Engineer: The target is bacterial endoribonuclease YbeY: MTDGVEIQVENRSSLEVQPETVISLAEKVLGQLGVDRGELGVTFVDDREMRKLNREKMGKDRPTDVLAFPIDTGAGRTGDGEVPLLLGDIVISPEVAEAQAESEGTTFKEEMCLLLIHGILHIAGSDHEKDSGEMDQLQNRLFNQLCF

The starting minibinder is: EKAFPRVLRFFKRYMRELRKEFDVRMRLRAYRDGDKYMFELYIKDSKGNESELVLRFDGNVSVSVTSDSPLYRFMLRRLAKRLEKFLKKLESQ

Analyst: All structures and binding effects here come from computation rather than measurement.

Engineer: What does E21M+R82L do?

Analyst: Predicted binding is much weaker. In the binder's second helix, Arg82 forms salt bridges with target Glu39 and Asp89, touches Leu86 and hydrogen-bonds to the Gly88 backbone. Leucine only rests against Glu39. Met21, in the first helix, gains contact with target Pro70, but that probably cannot replace a positive charge in this acidic patch.

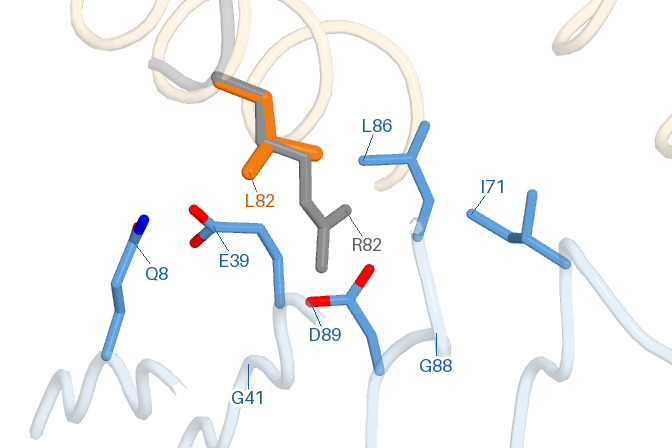
R82L is shown with the old side chain gray, the new one orange, and target residues, including Glu39 and Asp89, blue. Here and below, any dashes link polar atoms that lie close in one sampled model; the description keeps to bonds found in a majority of the models.

Engineer: And P70D+R78P+K81H+K89V?

Analyst: It comes out far behind, with no reliable placement on the target. In the parent, Arg78 pairs with target Glu39 and Asp89, and Lys81 with target Glu10. Removing those charges may hurt, and proline at 78 could disrupt the second helix.

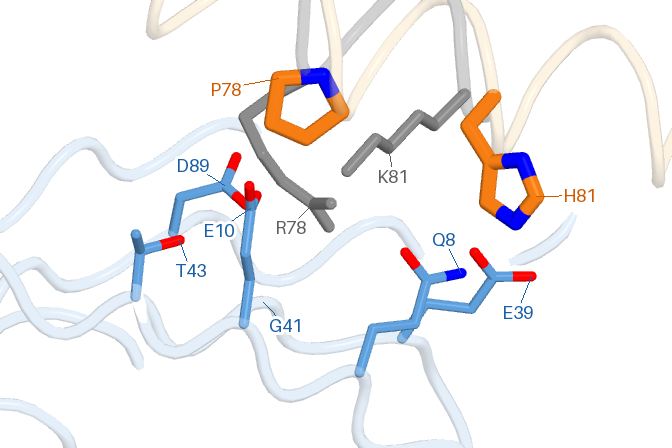
R78P+K81H is shown with target Gln8, Glu10, Glu39 and Asp89.

Engineer: How does F10L+L71V+R82W+F86Y fare?

Analyst: It is far inferior by the score. Binder Phe10 covers target Val83, Pro84 and Leu86, whereas leucine reaches only Val83. Binder Trp82 lies against the target but loses arginine's salt bridges. Val71 trades target Lys57 for Leu53, and Tyr86 keeps target Pro84. The losses at 10 and 82 are plausible causes.

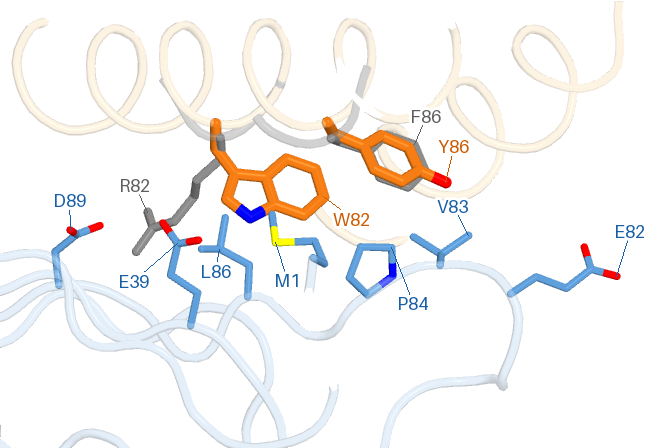
R82W+F86Y is shown with target Glu39, Pro84 and Leu86.

Engineer: What about K20E+F86M?

Analyst: Predicted binding is weaker. Binder Lys20 grazes target Thr73, while glutamate makes no lasting contact. Methionine at 86 meets target Pro84 as phenylalanine does. These small changes don't clearly explain the drop.

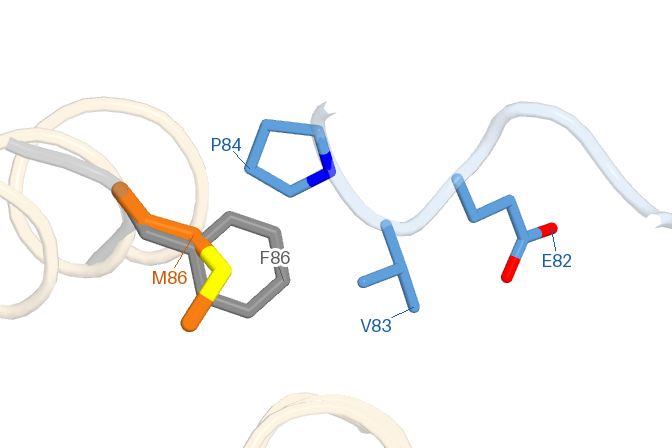
F86M is shown beside target Glu82, Val83 and Pro84.

Engineer: What happens with R6K+K20R+D45N+S62K?

Analyst: It falls behind in the prediction. Binder Lys6 still touches target Glu82 but lacks arginine's salt bridge, while Arg20 gains a hydrogen bond to target Thr73. Binder strand positions 45 and 62 have no steady contact before or after. No single mutation can be blamed.

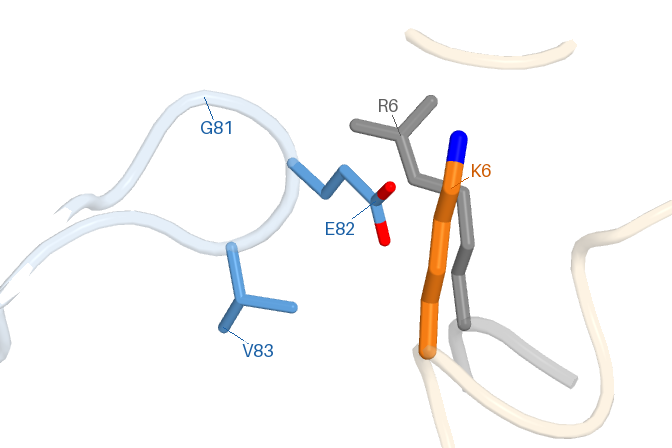
R6K is shown beside target Glu82 and Val83.

Engineer: And R13E+S69R+R78K+R82T?

Analyst: Predicted binding is far weaker, and no dependable bound arrangement emerges. The parent's Arg13 pairs with target Asp72, so glutamate there could be repelled. Threonine at 82 also removes the charge facing target Glu39 and Asp89.

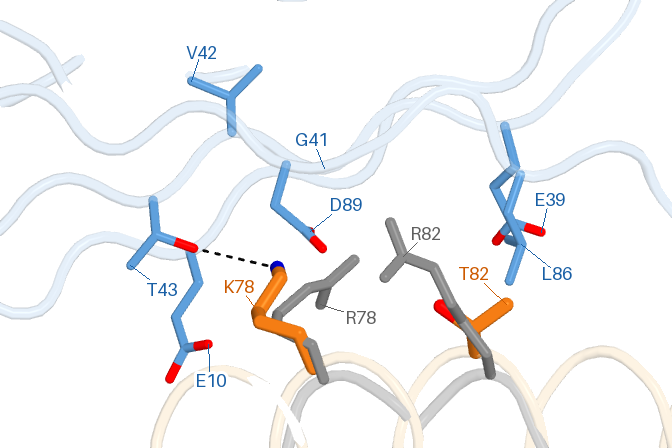
R78K+R82T is shown with target Glu39, Leu86 and Asp89.

Engineer: How about R9K+L71I?

Analyst: It scores about level with the parent. Binder Lys9 keeps the salt bridge to target Asp80 and adds one to Glu82. Binder Ile71 exchanges target Phe69 for Leu53. Both mutations preserve the side chain's character, and neither is kept.

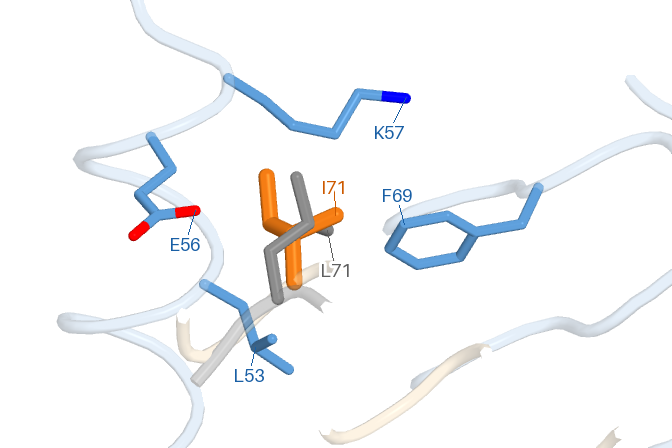
L71I is shown with target Leu53, Glu56, Lys57 and Phe69.

Engineer: And R6L+L71I?

Analyst: Predicted binding is essentially unchanged, so the parent stays. Binder Ile71 makes the same exchange. Leucine at 6 touches target Glu82 without a salt bridge, suggesting that this bridge is dispensable.

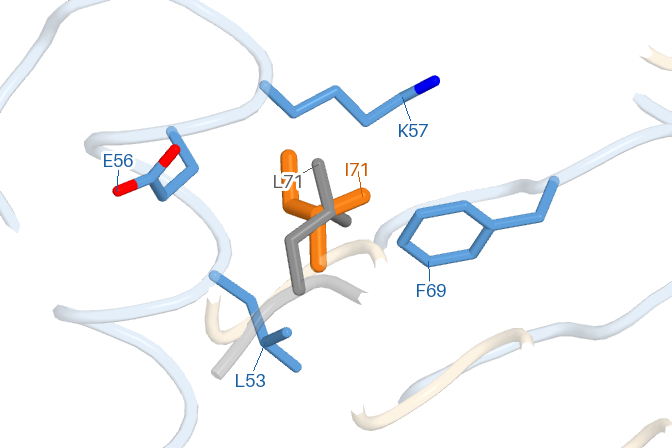
L71I is shown near target Leu53 and Phe69.

Engineer: What does R13K+E17M+L71I+M75L give?

Analyst: It comes out ahead in the prediction and becomes the parent. Binder Met17 keeps contact with target Ile71, gives up a hydrogen bond to Thr73 and removes a negative charge beside Asp72. Binder Lys13 still pairs with Asp72, losing a hydrogen bond to target Gly76 but reaching Leu86. Binder Ile71 and Leu75 both touch target Phe69. Less repulsion and better nonpolar fit may help, though no mutation is isolated.

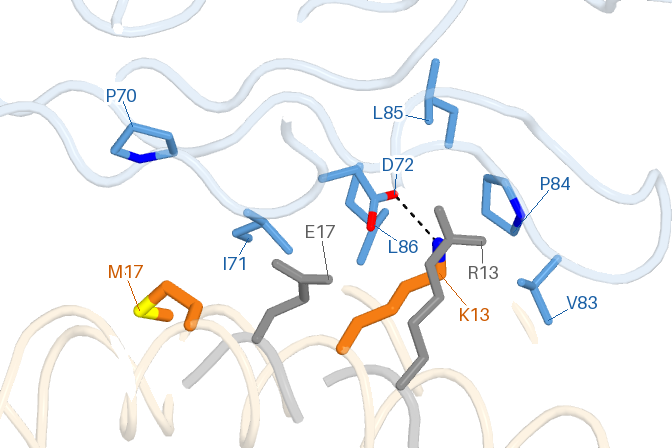
R13K+E17M is shown with target Ile71, Asp72 and Leu86.

Engineer: What does F74M+R78W do to that parent?

Analyst: Predicted binding becomes much weaker. Binder Phe74 sits on target strand residues Thr43, Phe69 and Val91; methionine shifts to Arg12 and Leu53. Trp78 takes over that patch but loses the salt bridge to target Asp89. Binder Pro70 also leaves target Lys52 and Glu56, suggesting that the second helix sits less well.

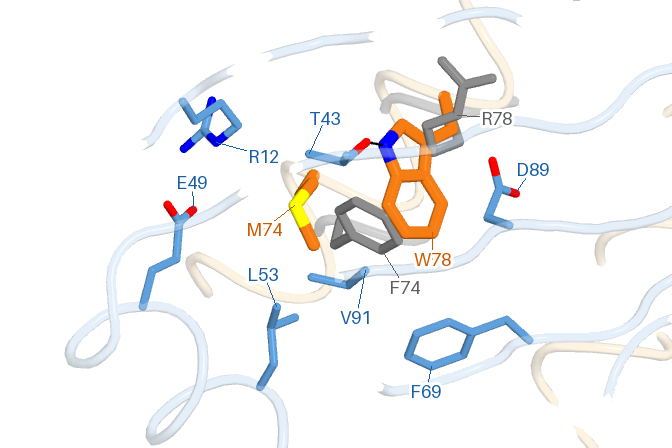
F74M+R78W is shown with target Thr43, Phe69, Asp89 and Val91.

Engineer: How does K20R+E21D fare?

Analyst: Predicted binding is stronger, and both mutations carry forward. Where lysine only brushes target Thr73, Arg20 hydrogen-bonds to it and to the backbone of target Pro70 and Ile71. Binder position 21 stays marginal. Arginine's branched tip plausibly anchors this loop, but K20R also appears in an earlier trial that fell behind, so context or Asp21 may matter.

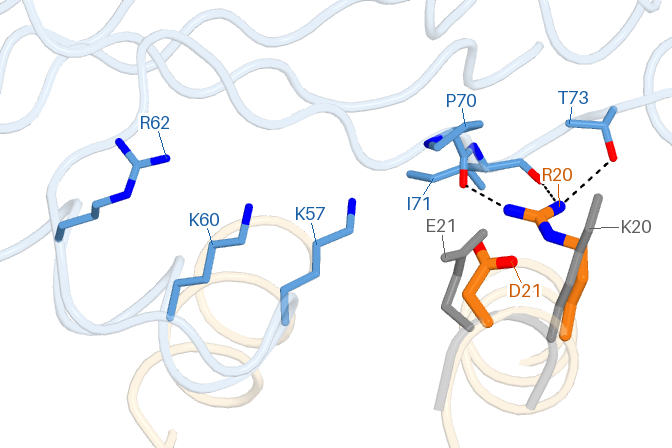
K20R+E21D is shown with target Pro70, Ile71 and Thr73.

Engineer: What about R9Y+R82S?

Analyst: By the score, it is inferior to the new parent. Binder Tyr9 touches target Asp80 and Val83 but forms no salt bridge. Ser82 offers only a hydrogen bond to target Glu39 in place of arginine's network. Lost charge pairing is again a likely cause.

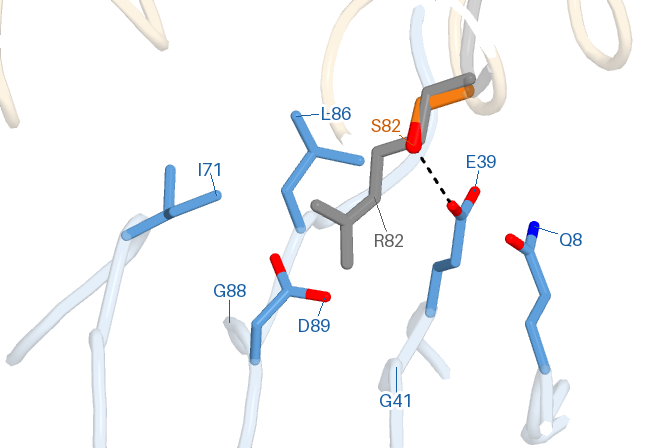
R82S is shown with target Glu39, Gly88 and Asp89.

Engineer: And Y14L+D21E?

Analyst: The prediction puts it far behind. Binder Tyr14 rests on target Ile71, while leucine merely skims target Leu86. The restored Glu21 stays peripheral, and binder Arg20 loses its bond to target Thr73. The ring may support this region, though its effect cannot be separated from the reversal at 21.

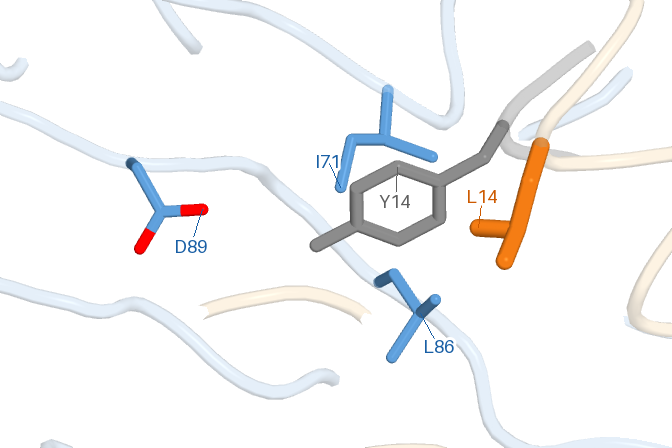
Y14L is shown with target Ile71, Leu86 and Asp89.

Engineer: What happens with R9K+E91D?

Analyst: The score hardly moves, and the parent stays. Binder Lys9 keeps target Asp80 and gains a salt bridge to Glu82 as binder Arg6 loses its own, perhaps an even trade. Neither acid at binder position 91 steadily contacts the target.

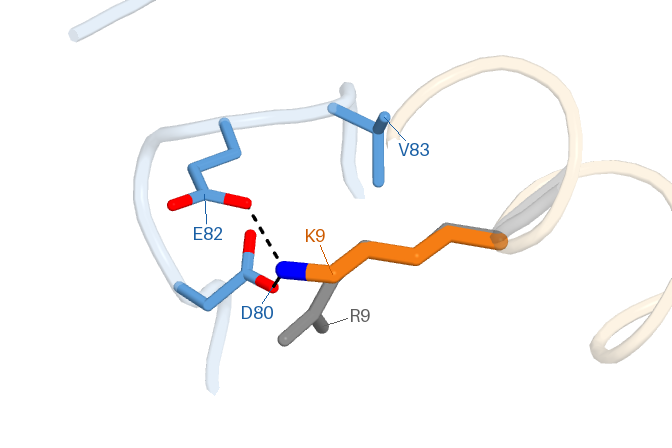
R9K is shown with target Asp80, Glu82 and Val83.

Engineer: And R9K+S62K?

Analyst: It roughly ties in the prediction and isn't kept. The same salt bridge trade occurs, and binder position 62 remains out of steady contact.

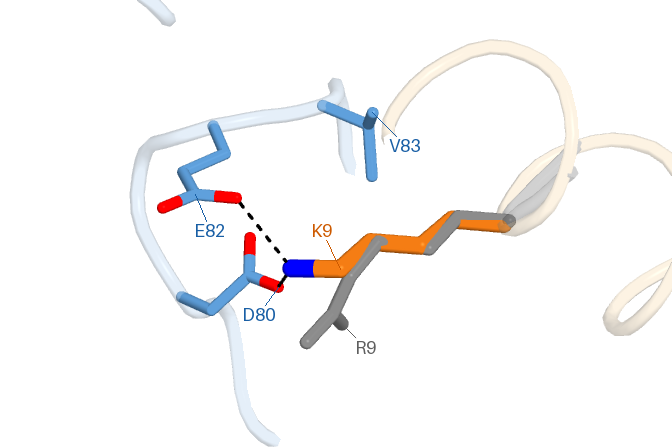
R9K is shown beside target Asp80 and Glu82.

Engineer: How about R20H+P70I+F74M+L75G?

Analyst: Predicted binding is much weaker, and the placement is too uncertain to read contacts. The mutations replace the parent's loop-binding Arg20, its Pro70 against target Lys52 and Glu56, and its Phe74 and Leu75 against target Phe69. Glycine may also loosen the helix.

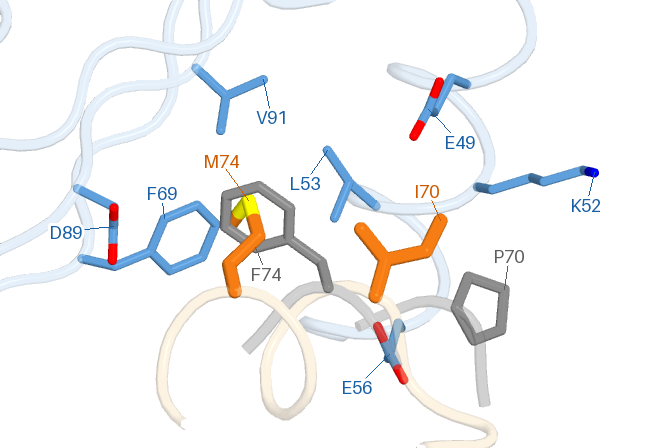
P70I+F74M is shown with target Lys52, Glu56, Phe69 and Val91.

Engineer: Which design is best overall?

Analyst: The one carrying R13K+E17M+K20R+E21D+L71I+M75L, which has a confidently modelled interface and stronger predicted binding than the start: EKAFPRVLRFFKKYMRMLRRDFDVRMRLRAYRDGDKYMFELYIKDSKGNESELVLRFDGNVSVSVTSDSPIYRFLLRRLAKRLEKFLKKLESQ

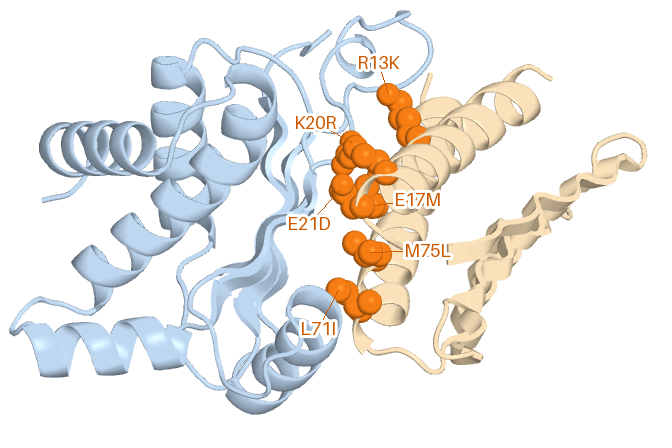
The final complex is shown with the target pale blue, the binder pale orange and side chains differing from the start as orange spheres.

Engineer: What does this target want from a binder?

Analyst: The predictions favor positive charges around nonpolar contacts, though every trial combines mutations, so individual roles are inferred. On the binder's second helix, they favor Arg78 and Arg82 facing the target's Glu39 and Asp89 patch, with aromatic Phe74 and aliphatic residues at 71 and 75 around target Phe69.

On the first helix, they favor Phe10 against target Val83, Pro84 and Leu86, Tyr14 and Met17 against target Ile71, and a positive residue at 13 by target Asp72. Arg20, alongside Asp21, supplies hydrogen bonds to the target backbone. Binder position 9 accepts arginine or lysine.

The predictions argue against replacing Arg78 or Arg82, removing the rings at 10, 14 or 74, placing acids near target Asp72, or putting proline or glycine in the middle of the second helix.